# Designing a minibinder against NusG

The target is the transcription antitermination factor NusG from Flavobacteriaceae.

Target sequence: MDCKYSGWHVLYVKSRHEKKVLDALTRLSLEAFLPLVKTKKKWSDRIKIVQLPLIPSYIFVNLKSPQDFHKALSANGACAYIRFGSSYAKVPEREINKIKLLVGSEDVMNLEVDDRVPRVGEFRKIEFGSLSGLRCEVLKVNNINKIVVRIEQLKQNITAILPSYYFEKEPVSA

Starting binder sequence: QDDDDEEQEEFINLMFFFMMILIKLYKIIERLEDKGMDEEDIKFWERIFKKFRKLIQEFMKMFQFDPGEEEEEEEQ

The predicted pose of the binder on its target:
């Protein structure tokens, strides 16, 4: 049983070595995630786009065994895992996926939709109205007041137009 | 033991809450740059972003194992 060491961990790495450590972890066949954001740098009369760590010195690694745990620390620049007392900090994969989606989305100009307006392809539970308690798939988002959904529990492909506040805040699994 | 589990959950929740705020600050800066807004306004938000990011880094350091003497190297 490898439950103690399995899952997403937070690896502290040497400053400005994040990409090097990420590369090393990948070469060790370890799944790792380094949140990056694009930053525009001004150079005289040009704009240069570079990718920098969202938070320097931290990489998420998904471990499957005690061997993986020790392998990640062998990467040049890897320093330590984040701990709480005797326990290592573990991150639910759902939270990792949320951050991956957010840093990769080019439509973050719709920031008001991150907790009020569901996105196309999400599965949500309806919180209000006669359809309350039913699961749905978001098909189209016209605006905050007109969200087109497909209702899963009705055996027909019945669509509804609902305002964004009808949905529970968190997506549900398909 | 139960205290450690509860503290871990609080740490993770707070870490992601801070990361969400940091991403929102980043997107404000990106939006202002794309619209060609005044450079002083952009610098103001960049300063806020950097200070908040540093605060998050300090927060996360509170929960590392204790190396005891991790004085950072000076850059030449």
């Amino acid at each position: 049983m490898d439950c103690k060491y399995s899952g997403w961990h937070v690896l502290y790495v040497k400053s400005r070595h994040e990409k090097k450590v990420l590369d090393a972890l990948t070469r060790l066949s370890l799944e790792a995630f380094l949140p990056l954001v694009k930053t525009k740098k001004k150079w005289s009369d040009r704009i240069k786009i570079v990718q920098l760590p969202l938070i320097p010195s931290y990489i998420f690694v998904n471990l499957k065994s005690p061997q993986d745990f020790h392998k990640a620390l062998s990467a040049n620049g890897a320093c330590a895992y984040i701990r709480f007392g005797s326990s290592y900090a573990k991150v639910p994969e759902r939270e990792i996926n949320k951050i991956k989606l957010l840093v990769g989305s080019e439509d973050v100009m719709n920031l008001e939709v991150d907790d009020r307006v569901p996105r196309v392809g999400e599965f949500r539970k309806i919180e209000f109205g006669s359809l309350s308690g039913l699961r749905c798939e978001v098909l189209k988002v016209n605006n905050i007041n007109k969200i087109v959904v497909r209702i899963e529990q009705l055996k027909q492909n019945i669509t509804a137009i609902l305002p964004s506040y009808y949905f529970e805040k968190e997506p549900v699994s398909a | 033991q139960d205290d450690d589990d509860e503290e871990q959950e609080e740490f993770i929740n707070l870490m992601f809450f801070f990361m969400m705020i940091l991403i929102k600050l980043y997107k404000i800066i990106e939006r202002l740059e794309d619209k060609g807004m005044d450079e002083e306004d952009i610098k103001f938000w960049e300063r806020i972003f950097k200070k908040f990011r540093k605060l998050i880094q300090e927060f996360m350091k509170m929960f590392q194992f204790d190396p005891g003497e991790e004085e950072e190297e000076e850059e030449q």

Every structure and outcome here is a computer prediction, and none comes from an experiment.

## Round 1

Problem: What do F16V, Y26N and E33V, all in the starting binder's first helix, do together?

Solution: They give a predicted gain, and this design becomes the reference. As the binder repositions, V16 keeps the phenylalanine's contacts with target E95 and I99 but loses V91. N26 keeps the tyrosine's contact with target V37 and its hydrogen bond to the K38 backbone, so a small polar side chain seems sufficient there. V33 rests against target K40, which the glutamate only grazed. Binder I12 and M15 also reach target K90 and V10, respectively. No single change can be credited.

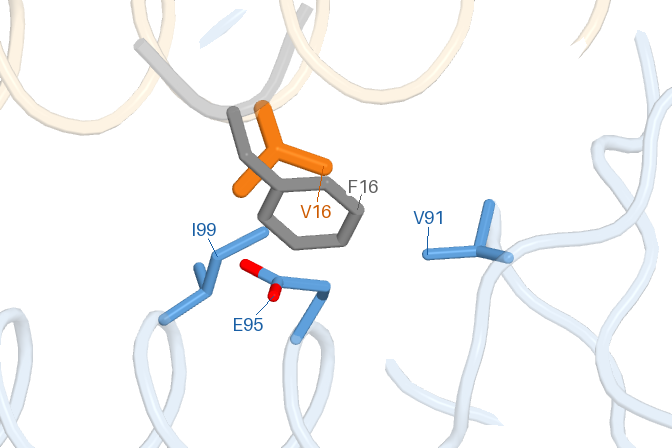
F16V near target V91, E95 and I99, with the old binder overlaid on the new pose, the old side chain gray, the new one orange and target residues blue. Here and below, any dashes link polar atoms that lie close in one sampled model; some don't hold up in repeat predictions, and the text doesn't count them.

## Round 2

Problem: How does Q57I, in the binder's second helix, compare with the reference?

Solution: It is predicted to be harmless, and the reference stays. The glutamine lies against target P56, whereas the isoleucine meets I55. The binder shifts, and its M15, M60 and Q64 lose touch with target V10, I55 and Y12, respectively. The new hydrophobic contact may merely offset those losses.

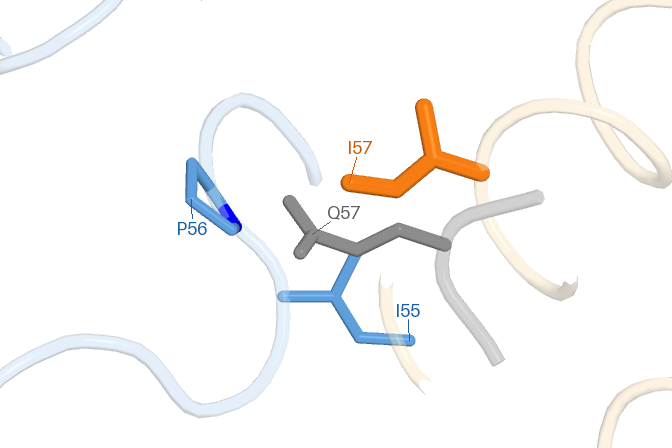
Q57I beside target I55 and P56.

## Round 3

Problem: What follows from Q64F, at the end of the binder's second helix?

Solution: Predicted affinity is about the same, so the change is not kept. The glutamine contacts target Y12 and I82 and hydrogen-bonds to Y58. The phenylalanine keeps I82, reaches A89 and forms a backbone-to-backbone hydrogen bond with R83, but gives up both tyrosines. Binder I12 and M15 also lose their recent contacts. This looks like an even trade.

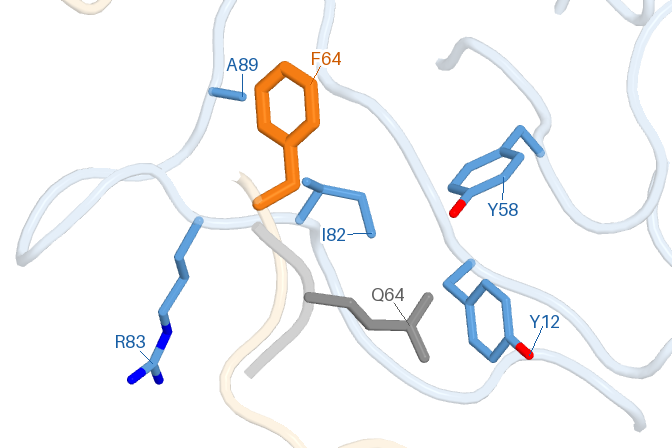
Q64F among target Y12, Y58, I82, R83 and A89.

## Round 4

Problem: How does the binder fare with Q8A in its first helix and R53Q in its second?

Solution: The pair is expected to help, and both changes enter the reference. A8 stays against target F84 but loses the glutamine's hydrogen bond to the Y88 backbone. Q53 keeps the arginine's contact with target P56 and adds a hydrogen bond to the L54 backbone. In the adjusted pose, binder D4 hydrogen-bonds to the target S86 backbone and binder D5 to target S87. Alanine may let the helix settle against this loop, though neither change is tested alone.

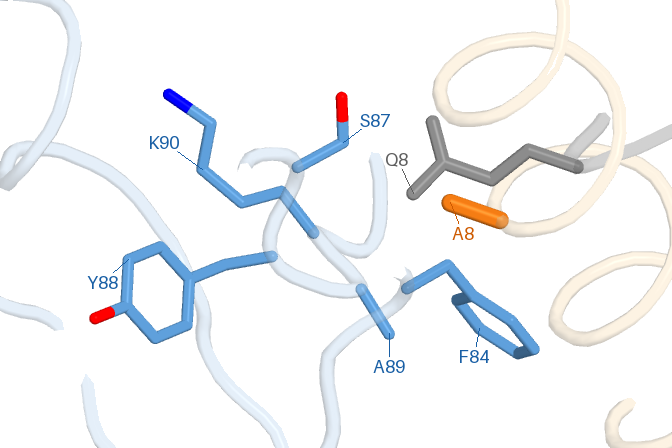
Q8A beside target F84, S87, Y88, A89 and K90.

## Round 5

Problem: What is the effect of D5S, L22A and N26E, all in the binder's first helix?

Solution: The result is a large predicted loss, and all three are dropped. S5 only brushes target S87, losing the aspartate's hydrogen bond. A22 hardly reaches target L54, against which the leucine sat. E26 retains target V37 and hydrogen-bonds to the K38 backbone. The binder moves, gaining contacts with target L102 and V103 while its Q53 and M60 leave target P56 and I55. Lost hydrophobic packing and the missing bond to S87 are plausible causes, but the changes cannot be separated.

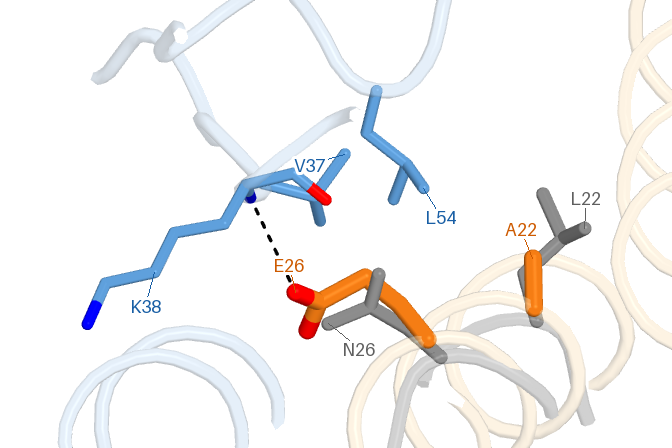
N26E and L22A near target V37, K38 and L54, with the old binder overlaid on the new pose.

## Round 6

Problem: What happens with Q1F at the binder's N-terminus, L22V in its first helix and F49Y in its second?

Solution: This design is less likely to bind, by the model, so the reference stands. F1 finds no lasting partner, where the glutamine skimmed target S86 and S87. V22 still contacts target L54, and Y49, like the phenylalanine, stays at the margin. Binder E30 gains a salt bridge to target K38, but binder D4, M19 and M60 lose target S86, P35 and I55, respectively. The shorter side chain at 22 may contribute, although it is not isolated.

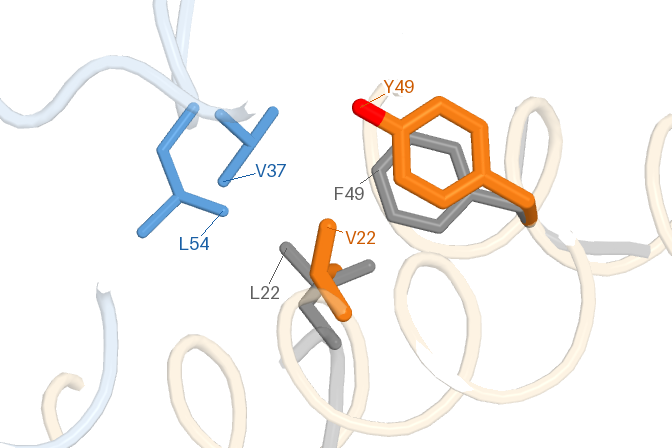
L22V and F49Y near target V37 and L54, with the old binder overlaid on the new pose.

## Round 7

Problem: What does F65W do in the loop after the binder's second helix?

Solution: The model sees no real difference, and phenylalanine stays. Both rings lie against target R83. Aromatic rings suit arginine's flat charged group, but the larger one finds no additional partner.

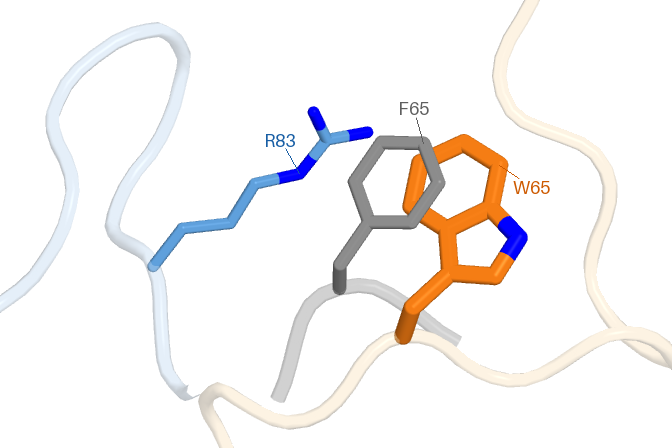
F65W beside target R83, with the old binder overlaid on the new pose.

## Round 8

Problem: How does E30N, in the binder's first helix, affect the design?

Solution: Predicted affinity is higher, and N30 joins the reference. The glutamate sits near target E106, a like charge. With the binder slightly rearranged, the neutral asparagine hydrogen-bonds to the backbone of target K38 and K40 and rests against K40. An amide can both donate and accept hydrogen bonds, which suits the edge of a strand. Those bonds and the relief of repulsion probably both contribute.

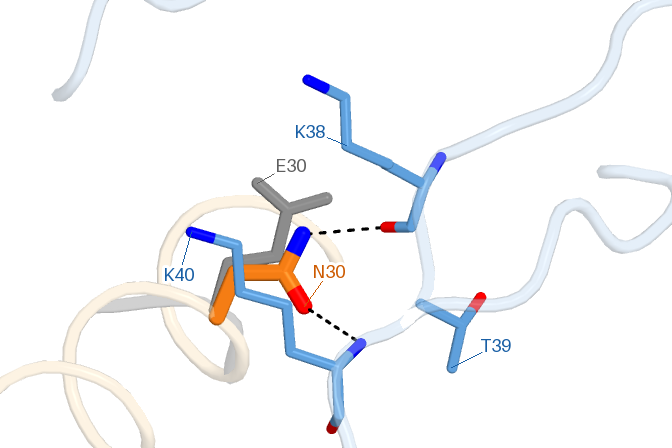
E30N along target K38, T39 and K40, with the old binder overlaid on the new pose.

## Round 9

Problem: What comes of Q64T, at the end of the binder's second helix?

Solution: The change is predicted to be helpful and is carried forward. Like the glutamine, threonine contacts target Y12 and hydrogen-bonds to Y58. The pose adjusts, and binder E69 forms a salt bridge with target R83. A shorter side chain may hold the tyrosines with less freedom to lose, but the unchanged local contacts do not settle the cause.

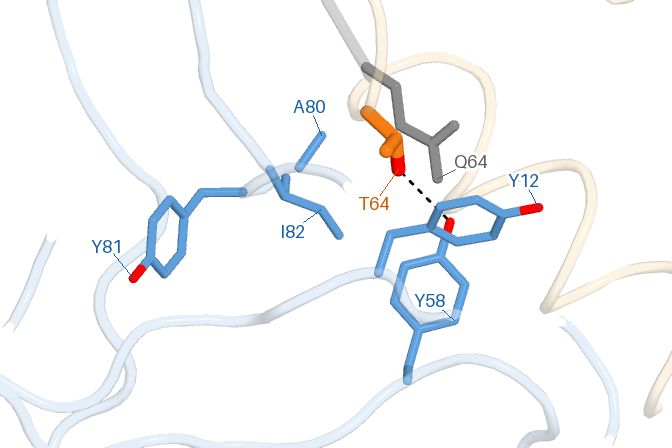
Q64T among target Y12, Y58, A80, Y81 and I82.

## Round 10

Problem: What does reversing a charge with E46R do in the binder's second helix?

Solution: It is expected neither to help nor to hurt, and is set aside. The glutamate only grazes target K41, while the arginine hydrogen-bonds to the K40 backbone. As the binder shifts, its K27 loses a hydrogen bond to the target S105 backbone and a contact with V108, which may cancel the benefit.

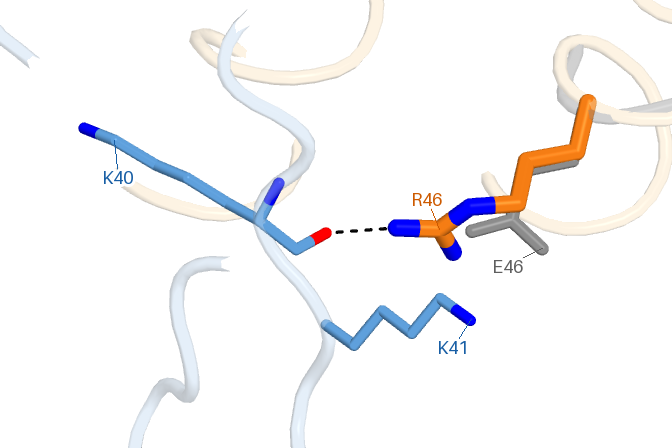
E46R near target K40 and K41.

## Round 11

Problem: How does L25I, in the binder's first helix, compare with the reference?

Solution: The prediction hardly moves, so leucine remains. Neither of these similar side chains makes lasting contact with the target. Binder I56 gains target I55, and binder E69 loses its salt bridge to target R83, suggesting that this bridge is not essential.

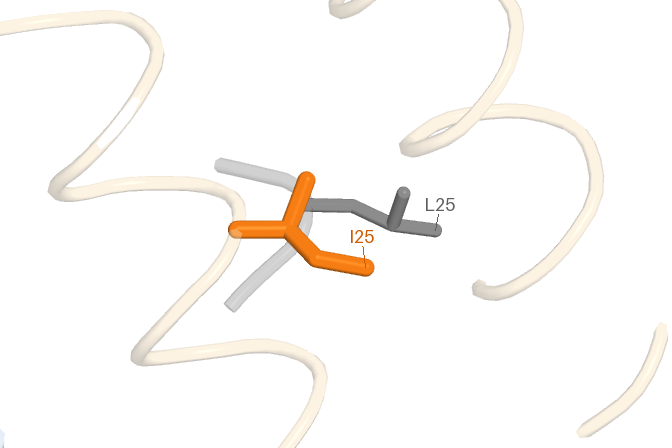
L25I, with no target residue close enough to be drawn.

## Round 12

Problem: What is the combined effect of A8Q and V16N in the binder's first helix and M60F in its second?

Solution: Together they are expected to hurt, and none is kept. Q8 keeps target F84, adds A89 and hydrogen-bonds to the Y88 and K90 backbone. N16 replaces the valine's packing against target E95 with a hydrogen bond. F60 meets target I55, Y58 and I82, as the methionine does.

The first helix rearranges: binder D4 leaves target F84 and takes over S87 from binder D5, while binder I12 moves from target A89 toward P92 and E95. The new hydrogen bonds may not repay the cost of shedding water and disturbing the fit, but no one change can be blamed.

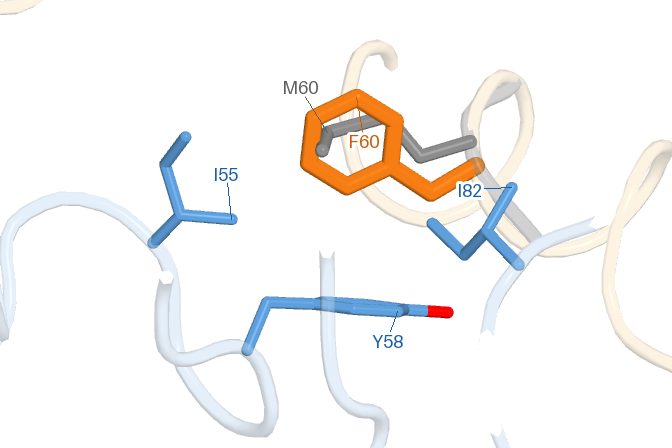
M60F among target I55, Y58 and I82, with the old binder overlaid on the new pose.

## Round 13

Problem: What happens with E46H in the binder's second helix?

Solution: Predicted affinity stays level, and the reference is unchanged. Where the glutamate hardly reaches the target, histidine lies against target T39 and K41 and hydrogen-bonds to the K40 backbone. Contacts also appear with target K42, P53 and L111, while binder Q57 stops resting against target P56. The contacts do not explain why these additions bring no gain.

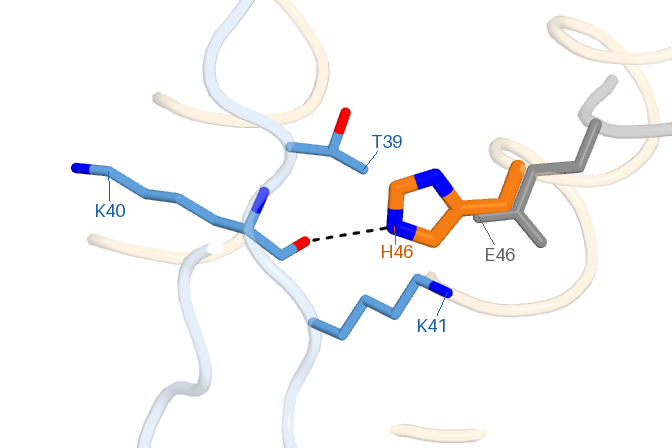
E46H beside target T39, K40 and K41.

## Round 14

Problem: What does Q57M do in the binder's second helix?

Solution: It is predicted to be harmless but offers no advantage, so glutamine stays. Methionine keeps the contact with target P56 and loses the hydrogen bond to its backbone. Together with Q57I, this suggests that the position does not need a polar side chain.

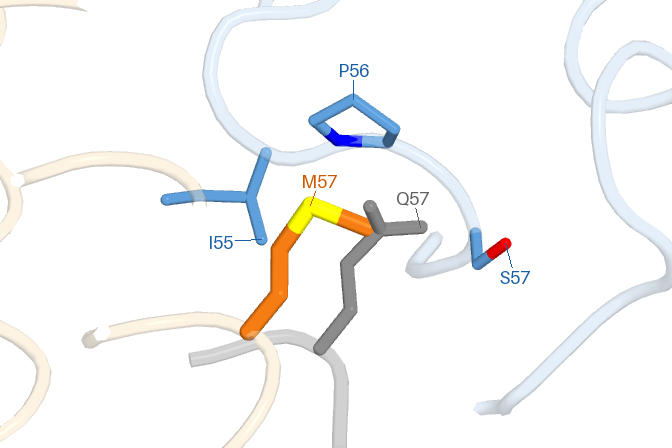
Q57M near target I55, P56 and S57.

## Round 15

Problem: How does the design respond to D4Y, at the start of the binder's first helix?

Solution: It is about as likely to bind, by the model, and the change is left out. The aspartate contacts target F84 and hydrogen-bonds to the S86 backbone. In a shifted pose, tyrosine covers F84 and G85 without that bond, so broader packing may substitute for it.

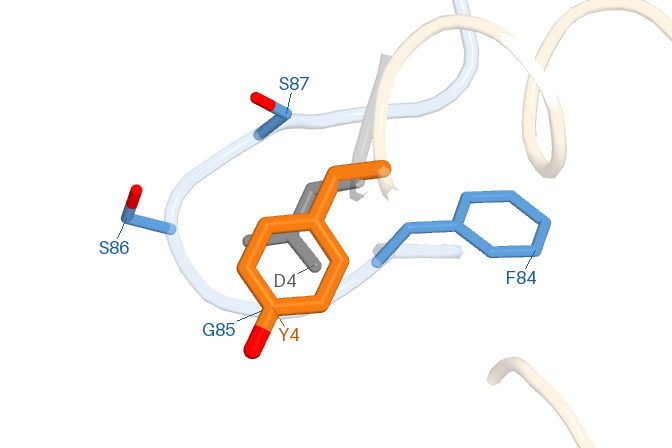
D4Y along target F84, G85, S86 and S87.

## Round 16

Problem: What follows from E7L, in the binder's first helix?

Solution: This is a predicted loss, and glutamate is retained. Both side chains lie against target F84, which might seem a good partner for leucine. Binder V16 gains target I99, but binder D4 loses target F84 and binder F11 loses target I82 and A89. The branched leucine may disturb how its neighbours fit around this loop.

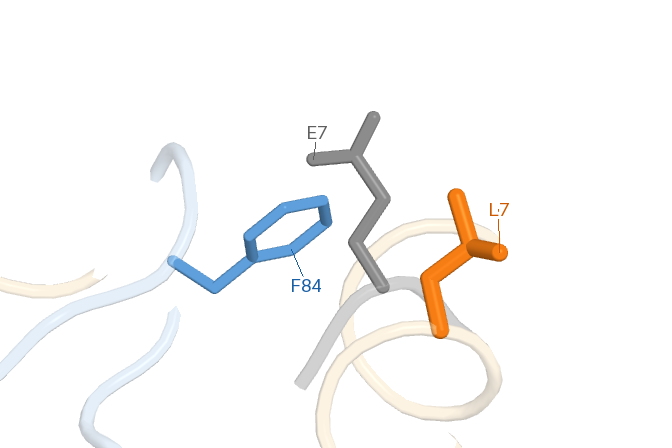
E7L beside target F84.

## Round 17

Problem: What is the effect of R31V, in the binder's first helix?

Solution: There is no predicted gain or loss, and arginine remains. It only brushes target V108, and valine makes no lasting target contact, so this position probably contributes little.

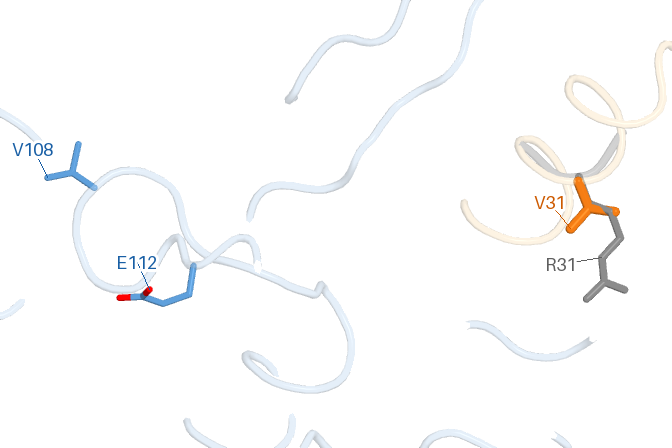
R31V near target V108 and E112.

## Round 18

Problem: What does reversing a charge with E7K do in the binder's first helix?

Solution: The change is predicted to be neutral and is not adopted. Lysine lies against target F84 as glutamate does, and binder I56 gains target I55. The loss with leucine is therefore unlikely to come from removing the negative charge. The position seems to prefer a flexible side chain with a polar tip.

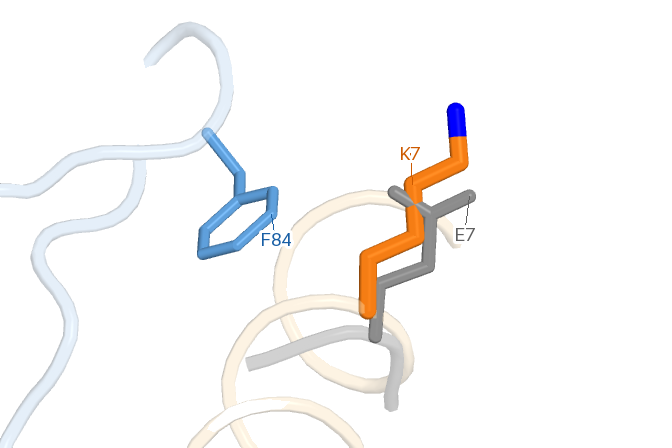
E7K beside target F84.

## The best design

The best design is the reference from round 9, carrying Q8A, F16V, Y26N, E30N, E33V, R53Q and Q64T. Its predicted affinity is much higher than that of the start, and its interface is modelled with confidence.

Final binder sequence: QDDDDEEAEEFINLMVFFMMILIKLNKIINRLVDKGMDEEDIKFWERIFKKFQKLIQEFMKMFTFDPGEEEEEEEQ

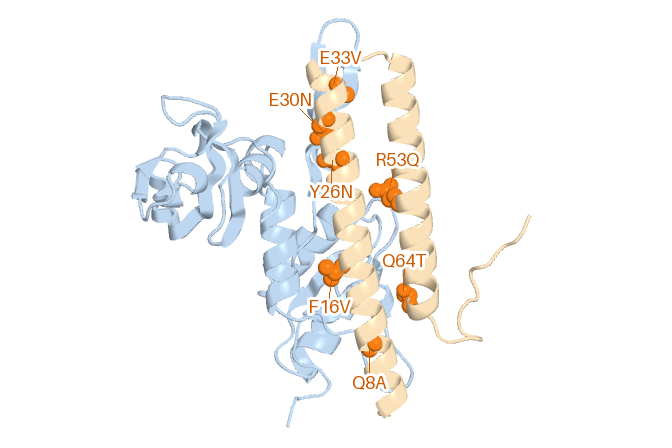
The whole final complex, with the target pale blue, the binder pale orange and side chains that differ from the start as orange spheres.

## What this target wants from a binder

The predictions favor a hydrophobic centre. Binder M19, L22, I23 and M60 cover a target patch that includes L54, I55, F60, I82, I99 and L102, while binder F11 and I12 meet the target loop around F84 and A89. Most of these are supported by their contacts rather than by individual changes.

Around that centre, the predictions favor neutral polar side chains. Asparagines at binder 26 and 30 bond to the target K38 and K40 backbone, glutamine at 53 to the target L54 backbone, and threonine at 64 to target Y58. Only N30 and T64 show predicted gains on their own. Near target F84 to S87, the favored binder has aspartate at 5, glutamate or lysine at 7 and alanine at 8. Valines at binder 16 and 33 sit against target E95 and K40.

The predictions argue against leucine at binder 7 and a negative charge at binder 30. Shortening binder L22 and combining A8Q, V16N and M60F also warrant caution, though that evidence comes from grouped changes. Binder positions 4, 25, 31, 46, 57 and 65 tolerate the changes tried without improving, so added contacts alone are not enough to raise predicted affinity.